Fitting a nanobody to a bacterial plasmid stabilization protein

The target was a bacterial plasmid stabilization system protein, or possibly one domain of it: MTKILYSSQFEKSFRKIPENIAQLFNDKQSFFILNSFNPLLKTHKLKGKLKEYYSFSVNLEYRVIFKIVSKEKILFLDIGTHEIYKK

The starting binder was a nanobody: QGQLVESGGGLVQPGGSLRLSCADAGSTSSITWMGWYRQAPGKERELVARIYLGIKIYYADFVKGRFTISRDNAKSTLYLQMNSLKPEDTAMYYCAKGVISDSGERRVYWGQGTRVTVSA

Co-folded model of the target and the binder:
Amino acid sequence: MTKILYSSQFEKSFRKIPENIAQLFNDKQSFFILNSFNPLLKTHKLKGKLKEYYSFSVNLEYRVIFKIVSKEKILFLDIGTHEIYKK
Amino acid sequence: QGQLVESGGGLVQPGGSLRLSCADAGSTSSITWMGWYRQAPGKERELVARIYLGIKIYYADFVKGRFTISRDNAKSTLYLQMNSLKPEDTAMYYCAKGVISDSGERRVYWGQGTRVTVSA
């Protein structure tokens, strides 16, 4: 049902994360595809200059910023620690 | 079992090279990772190398720069270039892929394996 696209910034950031975070992301992406607002993901809409975007948690430190492109398409924009909100 | 077909194994002397290939003939779902595993007789299957999303590469410690994993997206083929082969690299080598369906179901598919023998 949901197609996930990855921005060039997401790809750059994903290459730099620890391998254990890449494994957790793979698990979380499975939950996300089933229900992007699954409580375990702690998905929420961002505020301020990021108000078009959402975030979900990979773990306590890492999260993904994404936007909804259409009913069937979601674009992952970045992954990392809280610092990705300051970009 | 599944849609993965390995090739490129064989007999090689220590210090030699082999290039393994894994053709993926039937991908209708989103692939989240692909990788190579190996299993020597009497031992557990172990990870050799994995690519997440075609982007993040992980190598097991024993590889120590000798192997390179890569993927040709146009041909849907995964490769493992194996250099400086040692007798302890002798094993059956398996290609695997992790897939997440449109409904979020996770599945792992395995090839039937290709044998690598490193001996004088």

The site was mostly helical. The binder's CDR2 loop covered target Phe14 and Glu19, CDR1 hydrogen-bonded to target Asn26, and CDR3 reached target Asp27, Ser30, Ile33 and Met1. Numbering is sequential along each chain, with no antibody scheme. Every structure and outcome here was computed, so each is a presumably sensible guess and none is a measurement. Each candidate was built from, and compared with, the best design so far, called the parent sequence.

1. Ile55Val shortened a CDR2 side chain that lay against target Glu11, Phe14 and Arg15, and Val108Asp altered a CDR3 residue with no lasting target contact. In this binder, the pair was predicted to boost binding, and both changes were kept. Val55 retained the packing but lost a backbone hydrogen bond to target Arg15, and binder Tyr52 lost its bond to target Gln23. In exchange, binder Lys56 settled against target Ile17 and Ala22, and binder Asp102 bonded backbone to backbone with target Thr2. Valine may have let the loops seat better, though either change could have been responsible.

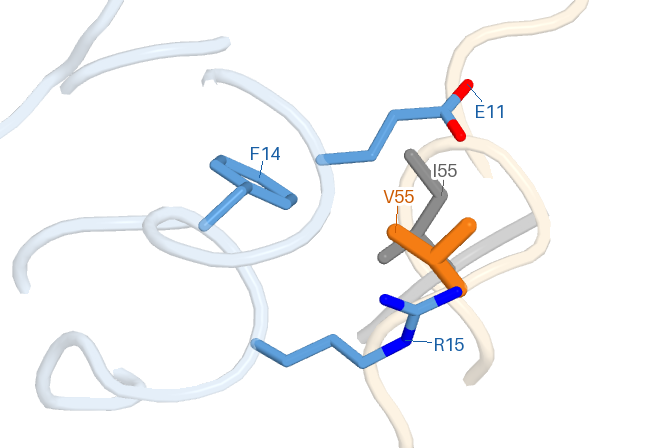
Ile55Val beside target Glu11, Phe14 and Arg15, with the old side chain gray, the new one orange and target residues blue. The close-ups each come from a single predicted structure, whose polar contacts are dashed; a bond that most other predictions lack is treated as absent in the text.

2. Leu53Val, Tyr58Thr and Asp102Tyr came together. Leu53 had rested on target Tyr6 and Phe14, Tyr58 on target Glu19, and Asp102 on target Met1 and Thr2. With these changes, the complex was expected to form far less readily. No reliable pose emerged, so the cause was unclear, but shrinking both CDR2 side chains might have left gaps.

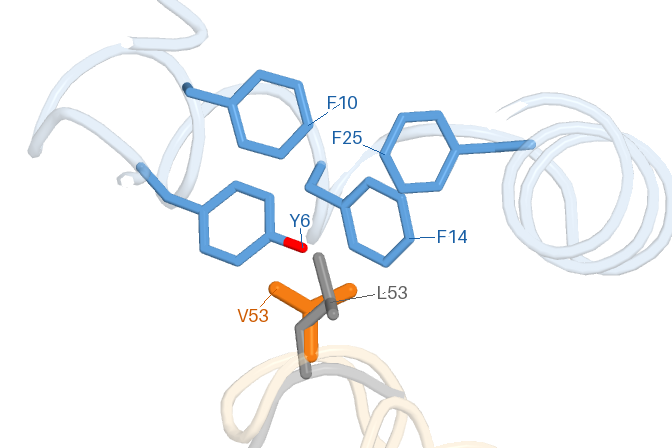
Leu53Val with target Tyr6, Phe10, Phe14 and Phe25.

3. Trp33Leu and Ser101Phe replaced residues that grazed target Asn26 and Ile33, respectively, while Gly104Trp replaced a glycine whose backbone bonded to target Ser30. As I read the prediction, this was a large loss for binding. Leu33 packed against target Asn26 and Phe101 brushed target Asp27, but Trp104 found no stable partner. The binder shifted, gaining contacts at target Phe10 and Glu19 while losing others at Met1, Thr2 and Glu11. The added bulk probably displaced CDR3.

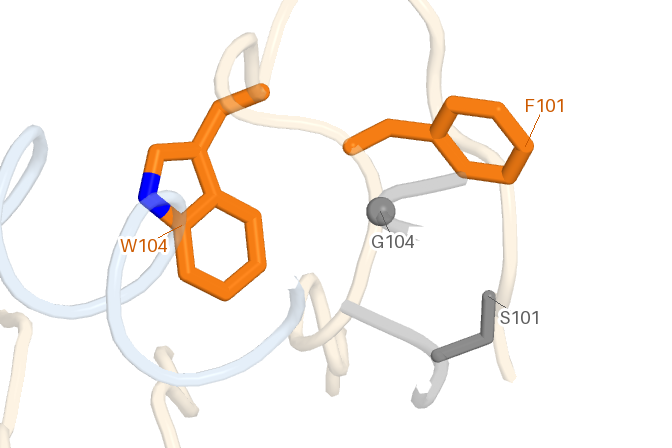
Gly104Trp and Ser101Phe, with the old binder overlaid on the new pose and no target residue near enough to draw.

4. Leu53Phe enlarged the residue facing target Tyr6 and Phe14, and Tyr58Lys put a positive charge where a ring had leaned on target Glu19. The computed guess was that they weakened binding greatly. The binder could not be placed with confidence. Perhaps phenylalanine crowded its aromatic neighbors, or lysine's charge was no substitute for a flat ring.

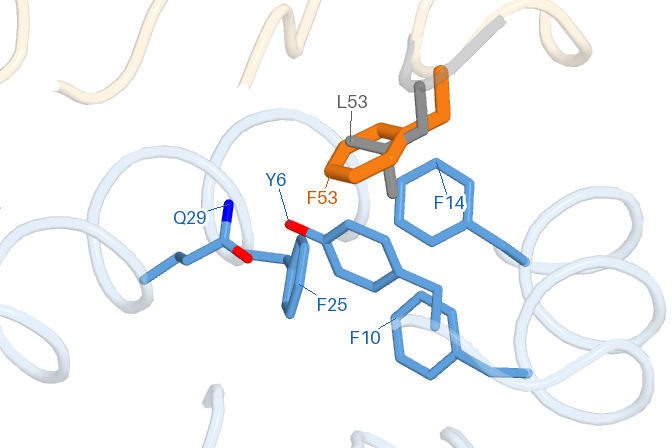
Leu53Phe among target Tyr6, Phe10, Phe14, Phe25 and Gln29.

5. Val55Leu and Asp102Ser altered the contacts with target Glu11, Phe14 and Arg15 and with target Met1 and Thr2. Alongside them, Lys56Tyr removed a side chain that lay across target Phe14, Ile17 and Ala22 and bonded to the backbone of Arg15 and Ile17. Predicted affinity turned out much lower, with no dependable pose. Lysine's flexible reach and amino tip suit backbone carbonyls, and a rigid tyrosine plausibly could not do the same job.

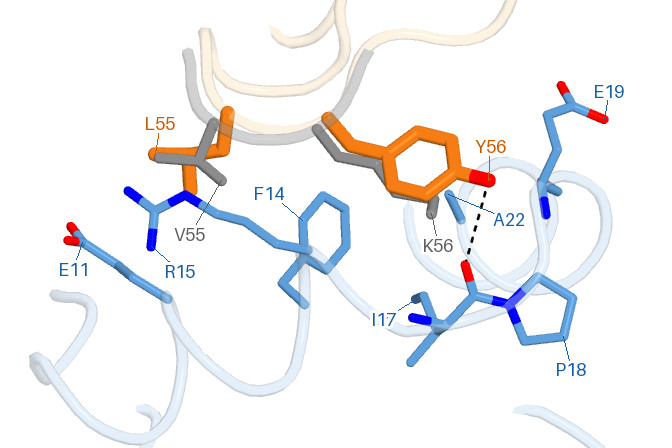
Lys56Tyr and Val55Leu near target Glu11, Phe14, Arg15, Ile17 and Ala22.

6. Ile100Arg and Gly104Ser replaced residues touching target Ser30, while Asp102Tyr replaced the partner of target Met1 and Thr2. Following these changes, the target was predicted to be bound far worse than by the parent sequence. The arrangement was too uncertain to read, but every change added bulk to CDR3, which may have lacked room.

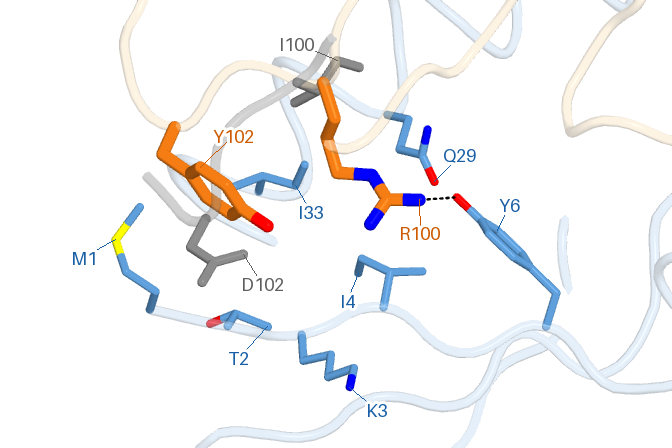
Ile100Arg and Asp102Tyr with target Met1, Thr2, Tyr6, Gln29 and Ile33.

7. Gly104Arg was paired with Arg106Tyr. Both old residues had contacted target Ser30, and Arg106 had also formed a salt bridge with target Asp27. In this binder, the pair sharply reduced modelled binding and left no trustworthy pose. Giving up the glycine may have distorted the loop, and losing the charge pair could have added to the cost.

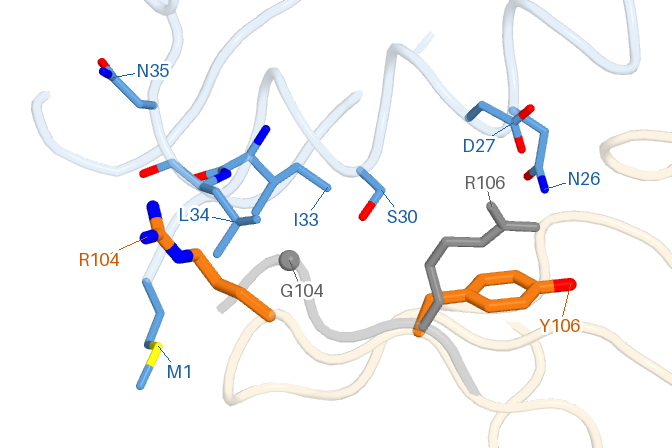
Gly104Arg and Arg106Tyr, overlaid on the parent's pose, near target Asp27, Ser30, Ile33 and Leu34.

8. Ile57Pro changed a CDR2 residue without a regular target partner, Asp102Ser the contact with target Met1 and Thr2, and Arg106Gln the salt bridge to target Asp27. With these changes, the complex was predicted to form much less readily. Ser102 still met target Met1, and Gln106 hydrogen-bonded to target Ser30. However, binder Tyr52 let go of target Glu19, and binder Val55 of target Glu11. Those CDR2 losses suggested that proline, which restricts the backbone, had bent the loop.

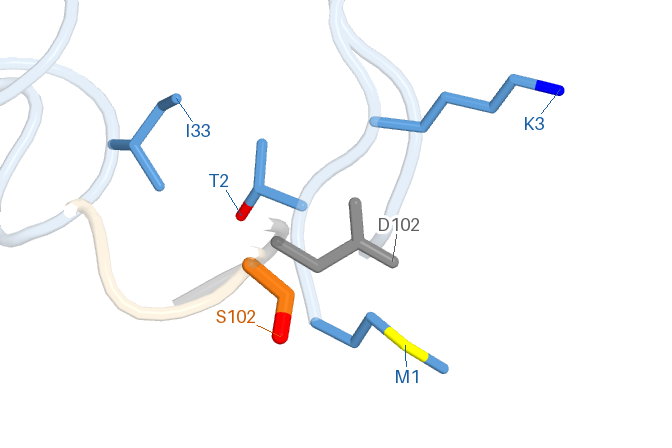
Asp102Ser beside target Met1, Thr2, Lys3 and Ile33.

9. Ser29Asp replaced a CDR1 residue that skimmed target Lys3, and Glu105Ile a CDR3 residue with no sustained contact. I read the prediction as roughly a non-event for binding, and the parent sequence stayed. Neither new residue engaged the target, which probably explained why such different chemistry mattered so little.

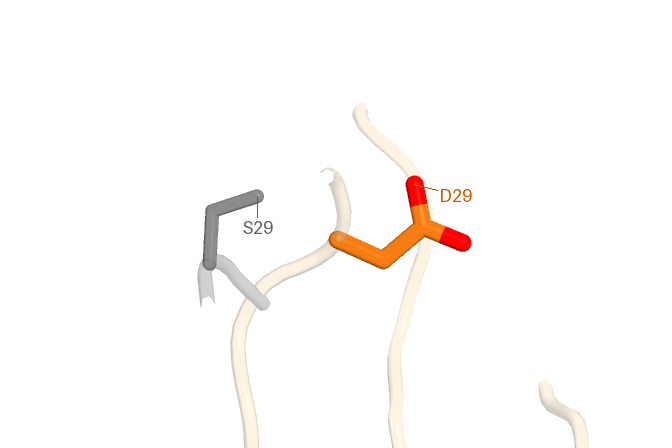
Ser29Asp, with the old binder overlaid on the new pose and no target residue within drawing range.

10. Ser103Thr added a methyl group to a residue resting on target Met1, and Gly104Ser added a side chain where the backbone bonded to target Ser30. The computed guess was that binding weakened severely. Thr103 only brushed target Met1, while Ser104 traded the hydrogen bond for glancing contacts with target Met1, Thr2, Ile33 and Leu34. Binder Val55, Ile100 and Asp102 also lost contacts. Even serine may have been too much at position 104, since glycine permits unusually tight turns and close approaches.

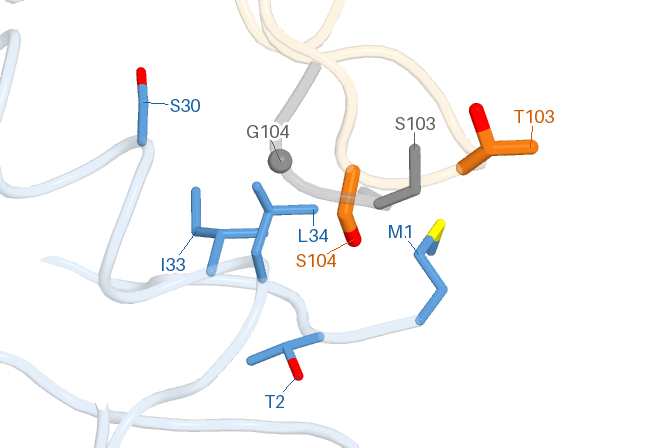
Gly104Ser and Ser103Thr with target Met1, Thr2, Ser30, Ile33 and Leu34.

11. Tyr52Trp enlarged a ring that covered target Phe14, Glu19, Ala22 and Gln23 and hydrogen-bonded to Glu19. With it came Ser29Asp, near target Lys3, and Arg107Tyr, which had no lasting contact. Predicted affinity turned out higher, and all three entered the parent sequence. Trp52 kept the tyrosine's contacts and extended to target Asn26, although binder Lys56 lost its bond to target Arg15. Asp29 and Tyr107 stayed off the target, so the likeliest contributor was tryptophan, a broader ring that could still donate a hydrogen bond.

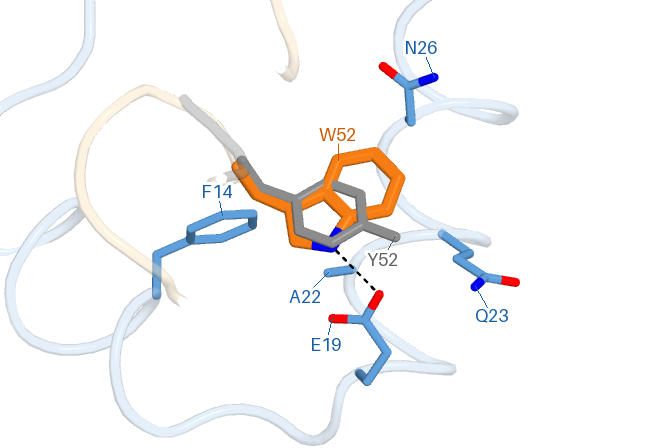
Tyr52Trp against target Phe14, Glu19, Ala22, Gln23 and Asn26.

12. Tyr58Arg replaced the ring on target Glu19, Ile100Val trimmed a side chain lying on target Gln29, Ser30 and Ile33, and Gly104Glu replaced the glycine bonded to target Ser30. Afterward, the target was expected to be held far more poorly than by the parent sequence. No convincing pose showed why, but the result fitted a need for a ring at 58, glycine at 104, or both.

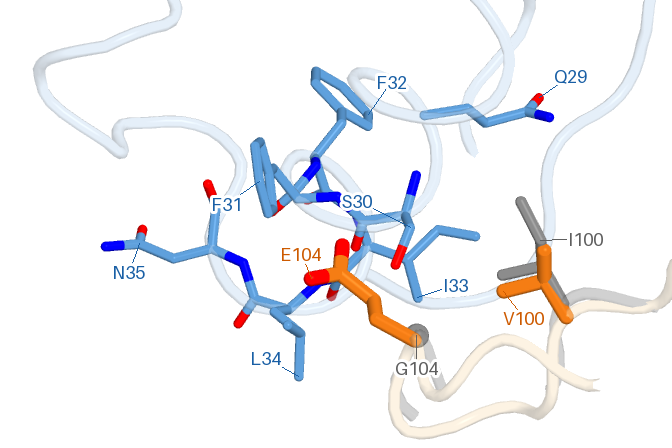
Ile100Val and Gly104Glu, overlaid on the parent's pose, near target Gln29, Ser30, Ile33 and Leu34.

13. Ser30Gly in the binder's CDR1 and Glu105Ile changed residues without persistent contacts, while Asp102Ser changed one that by now only grazed target Thr2 and Ile33. In this binder, the trio boosted predicted binding and was carried forward. Ser102 packed against target Met1 and restored the backbone hydrogen bond with target Thr2. A small, neutral side chain may have eased that approach, though its effect was not isolated. The two earlier losses involving Asp102Ser thus probably owed more to its companions.

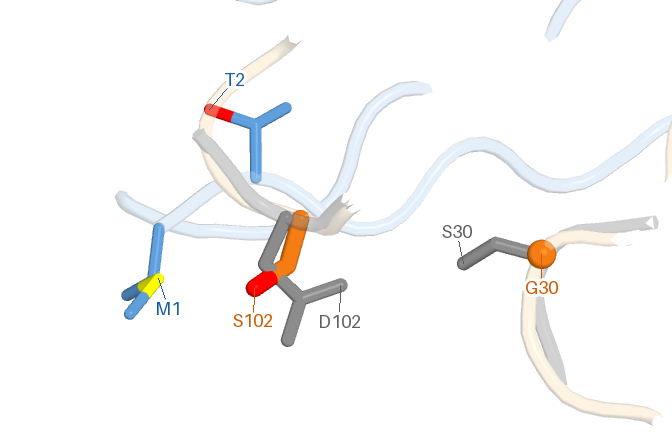
The binder's Asp102Ser and Ser30Gly, with target Met1 and Thr2.

14. Tyr58Asn removed the ring at target Glu19, Arg106Gln the arginine at target Asp27 and Ser30, and Tyr107Thr a ring with no regular partner. With these changes, the modelled complex formed far less readily, and its geometry was unresolved. I suspected position 58, since every candidate that altered it had fared badly, though always with other changes aboard.

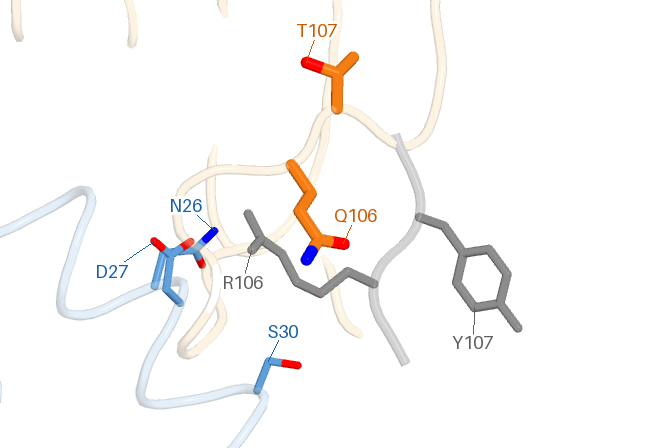
Arg106Gln and Tyr107Thr, overlaid on the parent's pose, with target Asn26, Asp27 and Ser30.

15. Arg106Gln again replaced the salt bridge to target Asp27, now with Thr28Ser and Ile105Arg at positions lacking stable contacts. To my eye, the prediction amounted to little change in binding, and the parent sequence was retained. Ser28 and Arg105 stayed unengaged. Gln106 hydrogen-bonded to target Asn26 and Asp27 and still lay on Ser30, while binder Lys56 regained its bond to target Arg15. Neutral hydrogen bonds apparently could stand in for the charge pair.

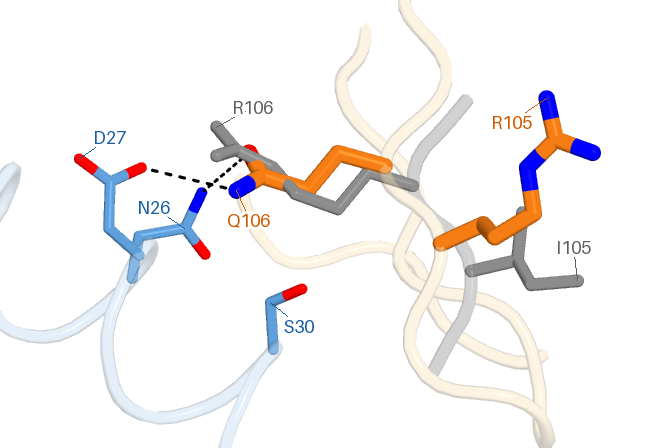
Arg106Gln and Ile105Arg with target Asn26, Asp27 and Ser30.

16. Trp52His shrank the ring spanning target Phe14 to Asn26, Val55Met lengthened the residue on target Glu11 and Arg15, and Ser101Trp enlarged one that skimmed target Ile33. The computed guess was much weaker binding. His52 kept the bond to target Glu19 but no longer reached Gln23 or Asn26. Met55 merely brushed target Arg15, Trp101 added no packing, and binder Arg106 slipped off target Ser30. The hydrogen bond at 52 seemed insufficient without close packing around it.

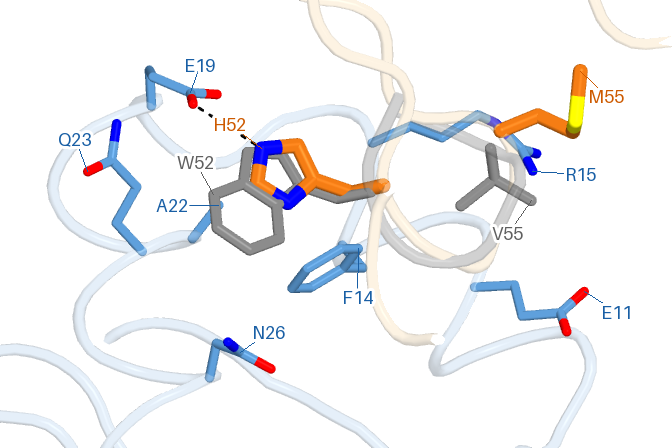
Trp52His and Val55Met with target Glu11, Phe14, Arg15, Glu19, Gln23 and Asn26.

17. Trp52Tyr restored the original ring over target Phe14 and Glu19, Leu53Phe enlarged the residue on target Tyr6 and Phe14, and Ser102Tyr enlarged the one at target Met1 and Thr2. Predicted affinity turned out far lower, without a credible pose. Tyr52 had served in earlier parents, so crowding at 53 or 102 seemed the likelier cause.

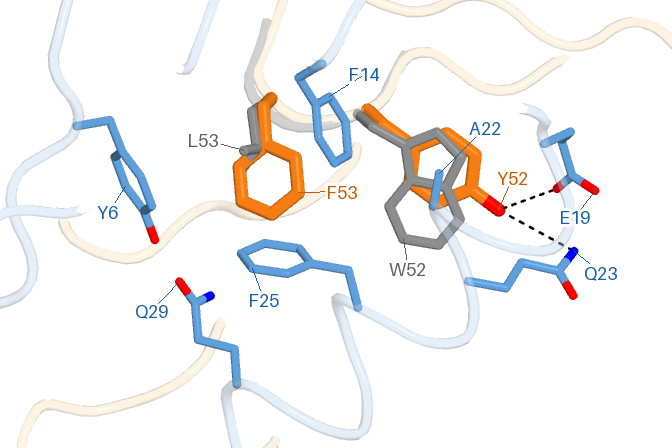
Trp52Tyr and Leu53Phe among target Tyr6, Phe14, Glu19, Ala22, Gln23 and Phe25.

The best design overall was candidate 13, which carried Ser29Asp, Ser30Gly, Tyr52Trp, Ile55Val, Asp102Ser, Glu105Ile, Arg107Tyr and Val108Asp. Its interface was modelled with confidence, and its predicted binding was far better than the starting binder's.

Its sequence was: QGQLVESGGGLVQPGGSLRLSCADAGSTDGITWMGWYRQAPGKERELVARIWLGVKIYYADFVKGRFTISRDNAKSTLYLQMNSLKPEDTAMYYCAKGVISSSGIRYDYWGQGTRVTVSA

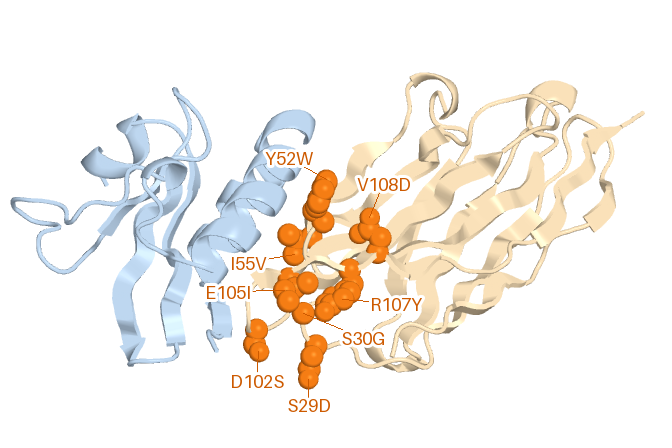
The whole final complex, with the target pale blue, the binder pale orange and side chains that differ from the start as orange spheres.

For this target, the predictions favored a closely packed CDR2. That meant a broad, hydrogen-bonding tryptophan at 52, leucine at 53 against target Tyr6 and Phe14, compact valine at 55, lysine at 56 reaching the target backbone, and tyrosine at 58 on target Glu19. Binder Arg50 added a salt bridge to that glutamate, and binder Thr32 a hydrogen bond to target Asn26.

In CDR3, they favored isoleucine at 100 against target Gln29 and Ser30, a small serine at 102 beside the target's N-terminus, and glycine at 104 bonded to target Ser30. Position 106 suited a hydrogen-bond donor for target Asp27, either arginine or, in one candidate, glutamine. Binder positions 28, 29 and 105 looked permissive.

The predictions argued against any side chain at 104, replacing Leu53 or Tyr58, proline at 57, and aromatic bulk at 101 or 102. Because changes always came in groups, these preferences remained inferences, best supported where the same pattern recurred.